# Mutating a minibinder against a dioxygenase LigA domain protein

Target sequence: MTLSDSLVDKLLDKLATDDDFRAAFQNDPRQALASLGYGPAADAGVQRGAWMCLAVSQLASKDAIAASRDALRAQLLSAKSAHSPILLEMPRR

Starting binder sequence: PPDVVSEEDFLFFFRIQRVKVEYYGYTGEELVRDFFKAMGYSERVYRRNRDRYVRIAERFIAALAQ

This is the structural model for those sequences.
């Protein structure tokens, strides 16, 4: 599942700044990605996509996302993005 | 919105999300809730399938411990 550079940048900008988008992303990541222009999310015939990698139980804070932006960007653009980007999730002790 | 739940899709989802089990100790309940949200299933479909899928998730999590 591969995201474009521009889509990843839009996503990270919104997750770091936009409370309404953050809530929408946490509750319905497929629709949130569609709203940013991720074509597979809008295609009812597509069953699997980036939304499965990006699901979170508790989204990391705006500050945490901003602070880890470079690492998150690298994870989201990685050809080995078959695993969830752990930095998107609120850390647990 | 889909109303047919696939165990194959859940296994695929689990493989993607297993890092959260390993790093954060995610529970089967959390993985199942996240799966139904990510796939866009309704609350009714979630309630109908939750207990079955939590049992499946817990088996997969237990297998990671080996």
């Amino acid at each position: 599942m591969t995201l474009s550079d521009s889509l990843v940048d839009k996503l990270l900008d919104k997750l770091a700044t936009d409370d309404d988008f953050r809530a929408a992303f946490q509750n319905d990541p497929r629709q949130a990605l569609a709203s940013l222009g991720y074509g597979p999310a809008a295609d009812a015939g597509v069953q699997r996509g980036a939304w499965m990698c990006l699901a979170v139980s508790q989204l990391a804070s705006k500050d945490a996302i901003a602070a880890s932006r470079d690492a998150l960007r690298a994870q989201l653009l990685s050809a080995k993005s078959a695993h969830s980007p752990i930095l998107l999730e609120m850390p647990r002790r | 919105p889909p109303d047919v739940v696939s165990e194959e899709d859940f296994l695929f989802f689990f493989r993607i999300q297993r890092v959260k089990v390993e790093y954060y100790g995610y529970t089967g309940e959390e993985l199942v809730r996240d799966f139904f949200k990510a796939m866009g299933y309704s609350e009714r479909v979630y309630r109908r399938n939750r207990d079955r899928y939590v049992r499946i998730a817990e088996r997969f999590i237990a297998a990671l411990a080996q």

The target is an extradiol ring-cleavage dioxygenase LigAB LigA subunit domain-containing protein from Xanthomonadaceae, possibly just one domain of it. The site combines a hydrophobic patch around target W51, M52 and A55 with a loop-rich stretch from H83 to R92. Target R48, E89 and R92 offer charged partners, and several backbone groups are available for hydrogen bonds.

The 66-residue binder meets this surface with its first two helices and the loop between them. Each trial mutates the incumbent, the best design so far. All structures and outcomes here are predictions, with no experimental measurements behind them.

## Trial 1: K20T and A38M

Binder K20, in helix 1, forms a salt bridge with target E89, touches I86 and hydrogen-bonds to the A55 backbone. Binder A38, in helix 2, rests against target W51. Owing to K20T and A38M, the predicted complex weakens sharply.

No reliable binding arrangement emerges. Threonine lacks lysine's reach and charge, and methionine may crowd its neighbors, so either could be responsible.

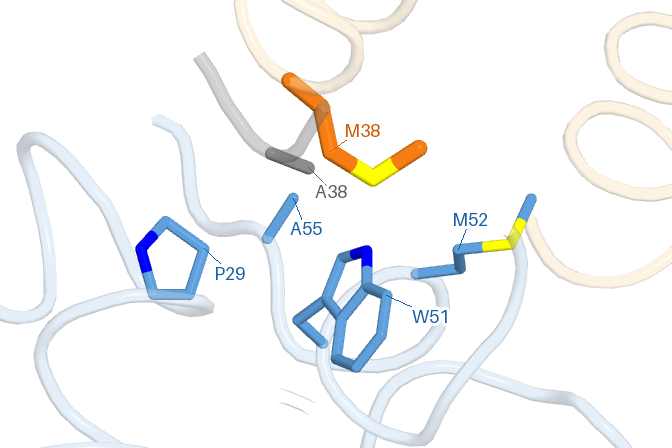
A38M, with the old side chain in gray, the new one in orange, and target P29, W51, M52 and A55 in blue. These views use one predicted model apiece and draw its polar contacts as dashes; the discussion ignores those that don't recur across predictions.

## Trial 2: D9M and E30Q

Binder D9 pairs with target R48 and hydrogen-bonds to Q47, while binder E30 pairs with target R92. If I had to sum up the prediction for D9M and E30Q in a word, it'd be worse.

The methionine lies against target R48 and M52, and the glutamine hydrogen-bonds to R92. These neutral contacts probably cannot repay the lost salt bridges.

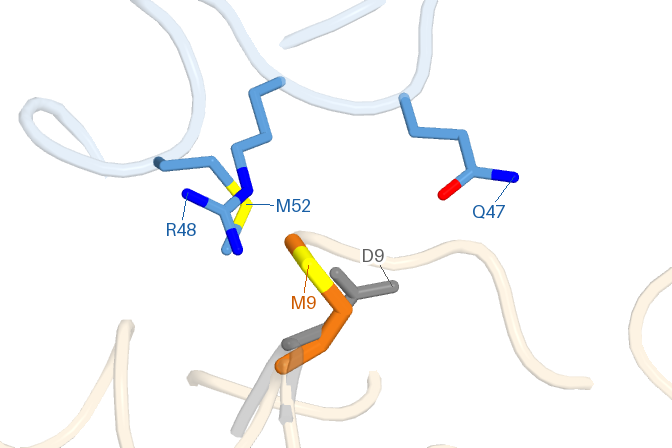
D9M beside target Q47, R48 and M52.

## Trial 3: K20H and K37Y

Binder K20 is the partner of target E89, and binder K37 touches target N27 and hydrogen-bonds to the Q26 backbone. With K20H and K37Y on the binder, predicted binding is far down on the incumbent.

The variant cannot be placed with confidence. Histidine is shorter than lysine and mostly neutral, which again suggests a lost salt bridge, though the tyrosine may contribute.

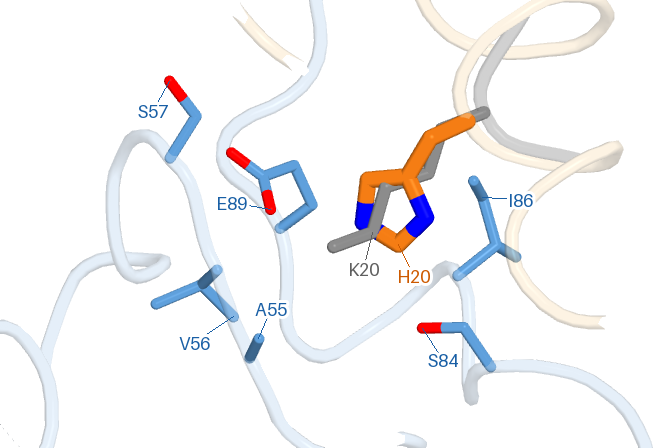
K20H laid onto the earlier design's pose, near target A55, S57, I86 and E89.

## Trial 4: F13E and E30Y

Binder F13 covers target M52 and A55, and binder E30 offsets the charge of target R92. The modelled interface for F13E and E30Y is likely much worse than the incumbent's.

Where this binder would sit is unclear. A carboxylate on a hydrophobic patch is probably costly, and tyrosine cannot supply a salt bridge.

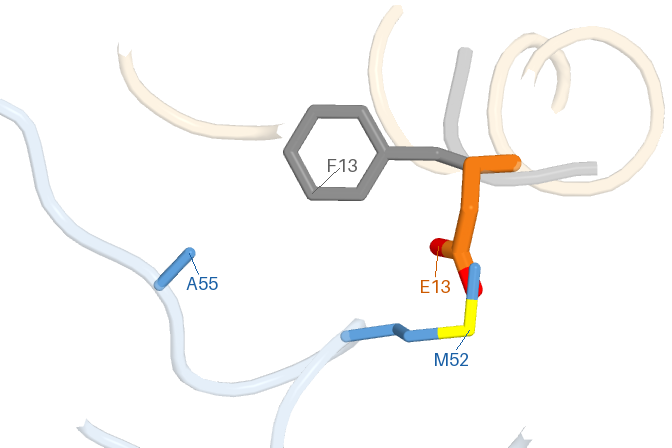
F13E laid onto the earlier design's pose, with target M52 and A55.

## Trial 5: V19F and Y24L

Binder V19 touches target I86, while binder Y24 spreads across target I86, E89, P91 and R92. The binder bearing V19F and Y24L is predicted to underperform the incumbent.

Phenylalanine adds contact with target H83, but leucine no longer reaches P91 or R92. Losing tyrosine's broad ring may outweigh the gain.

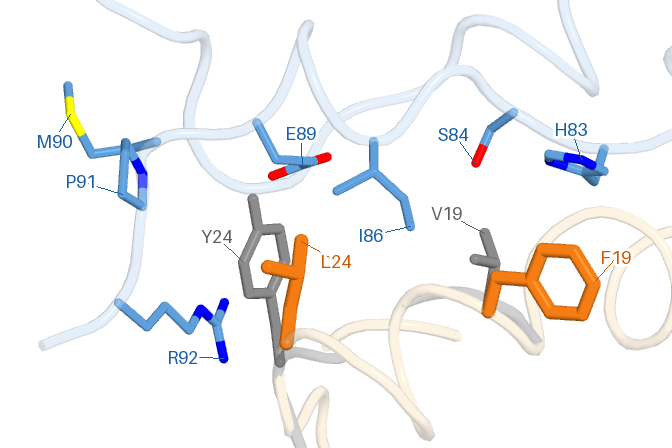
Y24L and V19F among target H83, I86, E89, P91 and R92.

## Trial 6: I16V and K37R

Binder I16 nestles among target M1, M52, C53, H83 and S84, bonding backbone to backbone with S84. Binder K37 reaches target Q26 and N27. Owing to I16V and K37R, the modelled complex strengthens, and both mutations carry forward.

Valine keeps target C53 and the S84 bond, while arginine hydrogen-bonds to the backbones of Q26 and V56. Nearby, binder Q17 gains a bond to the target A55 backbone, and binder K20 switches from there to target S57. Arginine's forked tip may help by bridging two target segments, or the smaller valine may let the helix settle.

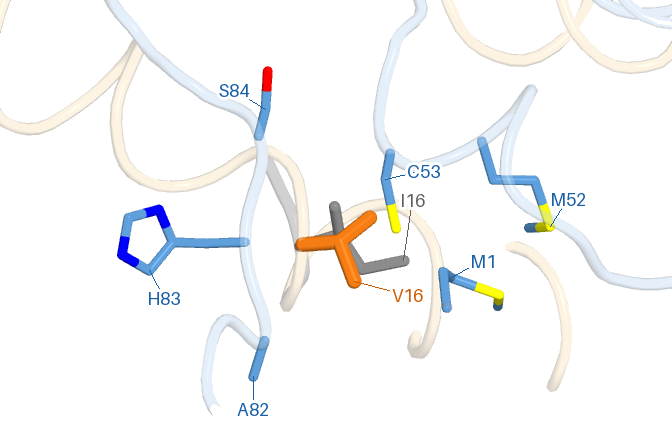
I16V surrounded by target M1, M52, C53, A82, H83 and S84.

## Trial 7: V19D and A38V

Binder V19 now lies against target H83, S84 and I86, while binder A38 only grazes the area around target P29 and W51. In a word, the prediction for V19D and A38V is better, making this the new incumbent.

Aspartate hydrogen-bonds to target H83, and valine sits against P29 and A55. A modestly larger hydrophobic group plausibly fills space that alanine leaves open, though the credit cannot be divided. Binder R15 also ends up near the like charge of target R48.

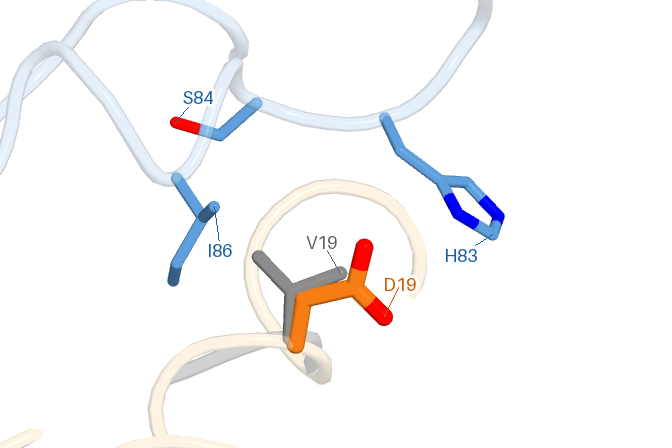
V19D next to target H83, S84 and I86.

## Trial 8: V4G and R15N

Binder V4 is a loop residue with no lasting target contact, and binder R15 sits in helix 1 near target R48. With V4G and R15N on the binder, expected binding is up, and both are kept.

Glycine makes no steady contact either, and asparagine just brushes target H83. Binder R18 takes over from D19 in hydrogen-bonding to that histidine. Relief of charge repulsion is the likeliest explanation, although R15N is not tested alone.

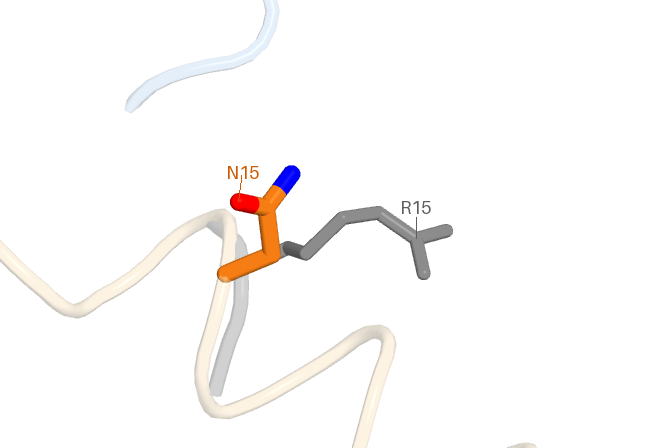
R15N, with no target residue close enough to be drawn.

## Trial 9: V16L and Y23R

Binder V16 fits against target C53 and A82, and binder Y23 leans on target I86. The computed interface for V16L and Y23R is likely far worse than the incumbent's.

Leucine touches target M52 and C53 and keeps the S84 backbone bond, while arginine still meets I86. However, binder Q17, R18 and K20 lose or swap hydrogen bonds. Leucine may nudge the helix out of position, and a charged residue may suit target I86 less than a ring does.

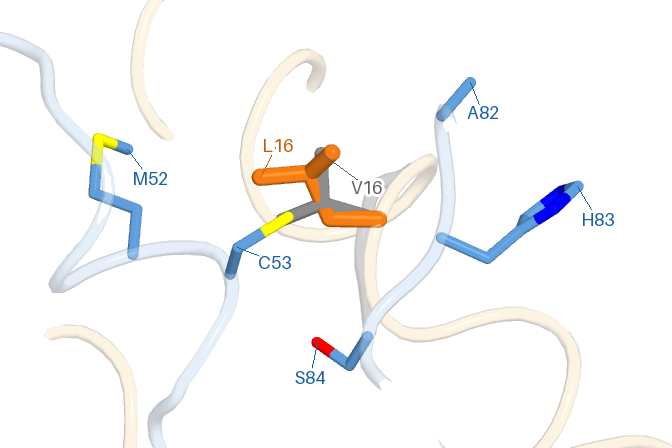
V16L with target M52, C53, A82, H83 and S84.

## Trial 10: E8R and G25Q

Binder E8 and the loop residue G25 make backbone hydrogen bonds with target R48 and R92, respectively. The binder bearing E8R and G25Q falls far short of the incumbent in predicted binding.

Both bonds vanish, as does the backbone bond between binder Y24 and target R92. The new arginine probably repels target R48, and the loop may need glycine's flexibility.

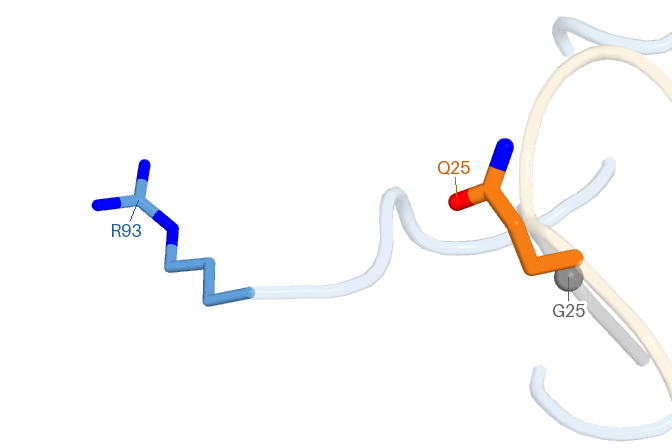
G25Q near target R93.

## Trial 11: Q17L and K20H

Binder Q17 hydrogen-bonds to the target backbone at M52 and A55, while binder K20 engages target S57 and E89. Owing to Q17L and K20H, the complex is predicted to weaken greatly.

As with the other K20 replacements, no dependable pose is found. Leucine's side chain cannot form hydrogen bonds, so both mutations plausibly remove polar anchors.

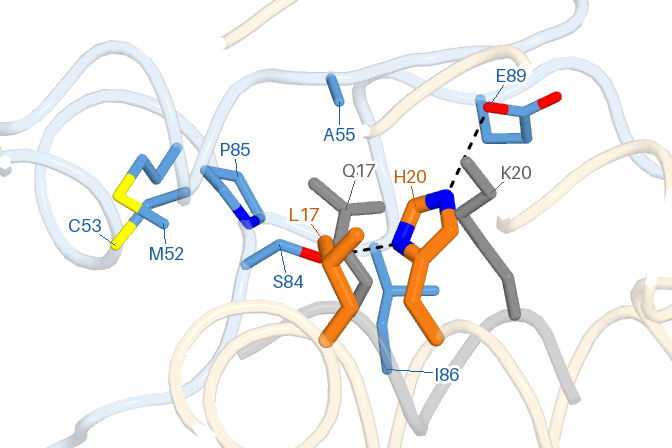
K20H and Q17L facing target M52, A55, I86 and E89.

## Trial 12: D9A and V16N

Binder D9 forms a salt bridge with target R48, and binder V16 contacts target C53, A82 and S84. Summed up briefly, the forecast for D9A and V16N is much worse.

Alanine gives up the salt bridge. Asparagine retains target C53 but loses A82 and the S84 backbone bond, perhaps because a polar amide is ill suited to this largely nonpolar niche.

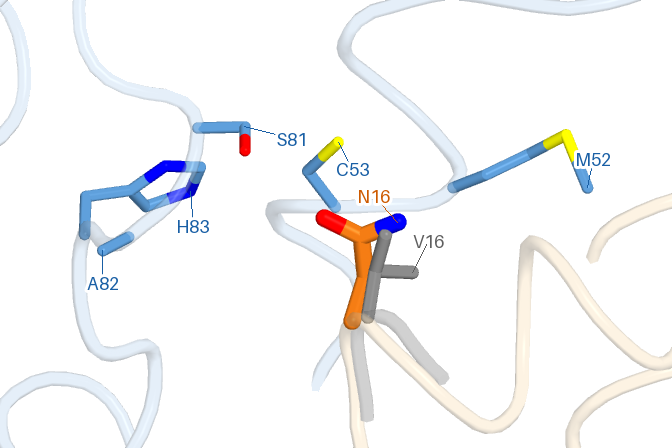
V16N amid target M52, C53, S81, A82 and H83.

## Trial 13: R37W and M39Y

Binder R37 now hydrogen-bonds to the target backbone at Q26, N27 and V56, and binder M39 touches target M52. With R37W and M39Y on the binder, computed binding drops steeply.

The pose is too uncertain to read contacts from. Tryptophan presumably cannot reproduce arginine's fan of hydrogen bonds, and a rigid tyrosine may fit less easily than methionine.

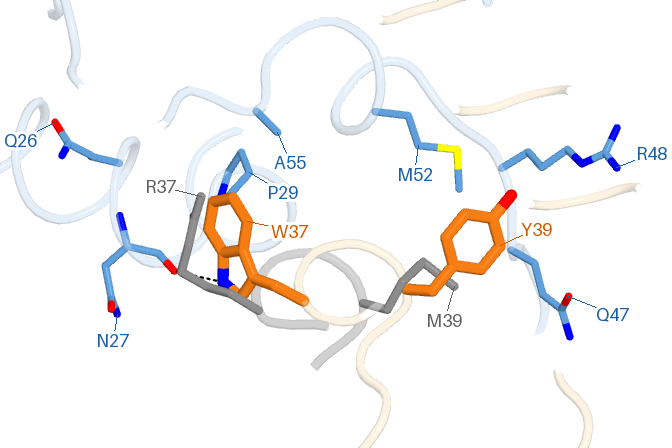
R37W and M39Y with target Q26, N27, P29, R48 and M52.

## Trial 14: D19Y and V38Y

Binder D19 only skims target H83, S84 and I86, whereas binder V38 is tucked among target P29, W51, M52 and A55. The predicted interface for D19Y and V38Y is likely far poorer than the incumbent's.

Both tyrosines find hydrogen bonds, Y19 to target E89 and Y38 to the target backbone at V56 and S57. Yet binder F13, V16 and R18 lose their links to target M52, S84 and H83, respectively. The large rings seem to gain contacts by displacing more useful ones.

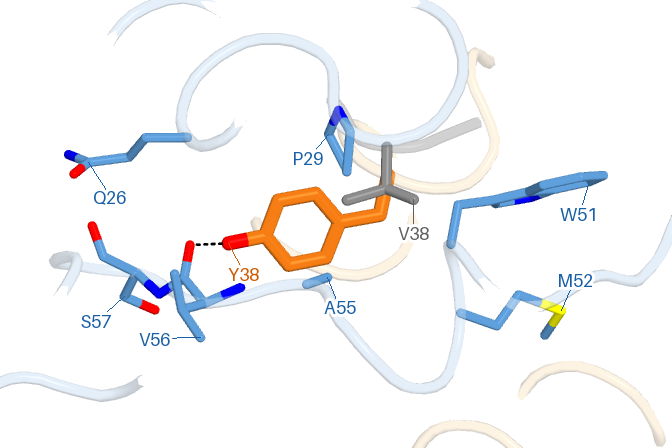
V38Y among target P29, W51, M52, A55, V56 and S57.

## Trial 15: D34S and V38S

Binder D34 hydrogen-bonds to target S57, one helical turn from where binder V38 meets the hydrophobic patch. The binder bearing D34S and V38S is expected to underperform the incumbent.

Binder S34 loses the hydrogen bond, and S38 keeps only target W51. Serine is probably too short at the first position and too small and polar at the second.

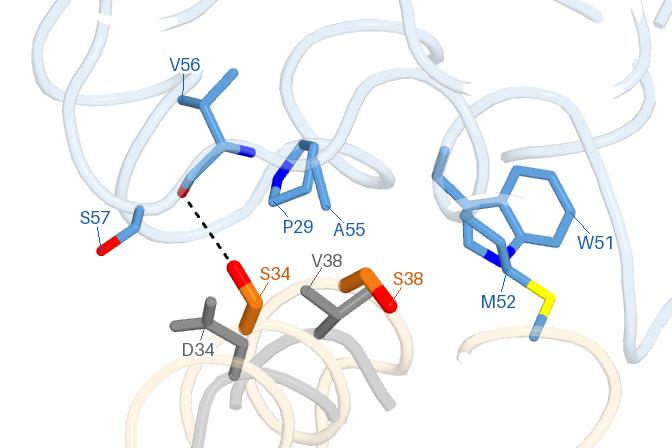
V38S and D34S beside target P29, W51, M52, A55 and S57.

## Trial 16: F12Y and D19P

Binder F12 lies across target R48 and M52, while binder D19 has only glancing contacts. With F12Y and D19P, the modelled complex holds about as well as before, so the incumbent stays.

Tyrosine preserves the ring's contacts, and proline touches target H83 and I86. The aspartate appears dispensable, although the contacts don't explain why a proline is tolerated within the helix.

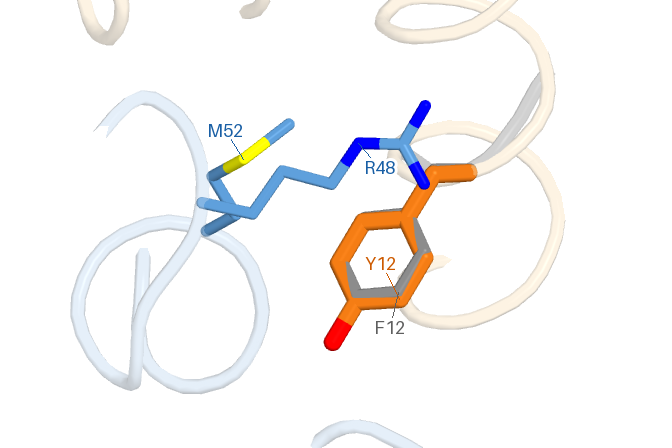
F12Y against target R48 and M52.

## Trial 17: F13V and G25W

Binder F13 rests on target M52, and binder G25 makes its backbone bond with target R92. My short verdict on the prediction for F13V and G25W is far worse.

Valine still reaches target M52, while tryptophan lies against R93 and loses the R92 bond. Binder E8 and Q17 also lose hydrogen bonds to target R48 and M52. This fits a loop that needs glycine, though removing the F13 ring may matter too.

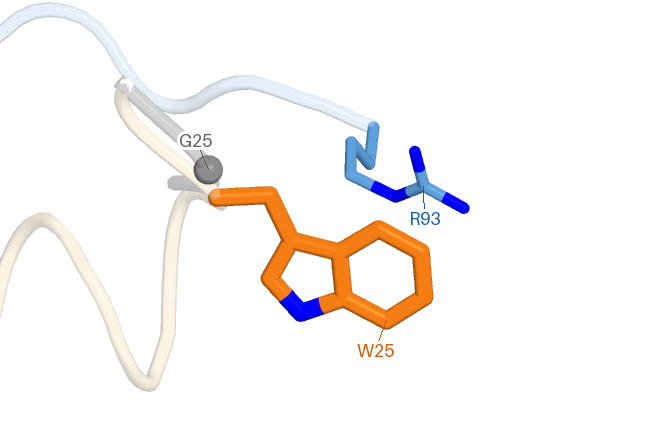
G25W alongside target R93.

## The design with V4G, R15N, I16V, V19D, K37R and A38V

The best design is the one from trial 8, which also carries the mutations of trials 6 and 7. It is predicted to bind far better than the start, with a confidently modelled interface.

Final binder sequence: PPDGVSEEDFLFFFNVQRDKVEYYGYTGEELVRDFFRVMGYSERVYRRNRDRYVRIAERFIAALAQ

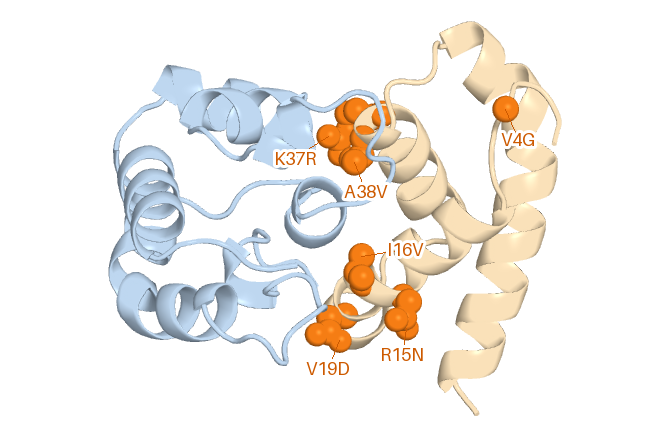
The whole final complex, with the target in pale blue, the binder in pale orange and the side chains that differ from the start as orange spheres.

## What this target wants from a binder

Every mutation is tried in a pair, so preferences at single positions are inferences. At the hydrophobic center, the predictions favor fit over bulk: valine at binder position 16 against target C53 and A82, and valine at binder position 38 against target P29, W51, M52 and A55. Aromatic rings at binder positions 12 and 13, along with M39, cover target M52. Binder Y23 and Y24 do the same for target I86.

Around that center, they favor polar side chains with enough reach. Binder Q17 and R37 hydrogen-bond to the target backbone, and binder D34 to target S57. Charges are best matched, with binder D9, K20 and E30 facing target R48, E89 and R92, respectively. Glycine at binder position 25 appears to let the loop bond with target R92, while binder position 19 looks more permissive.

The predictions disfavor replacing binder K20 or G25, placing positive charge near target R48, putting polar groups at binder positions 13, 16 or 38, and enlarging either central valine. An added contact seems worthwhile only if the main anchors stay in place.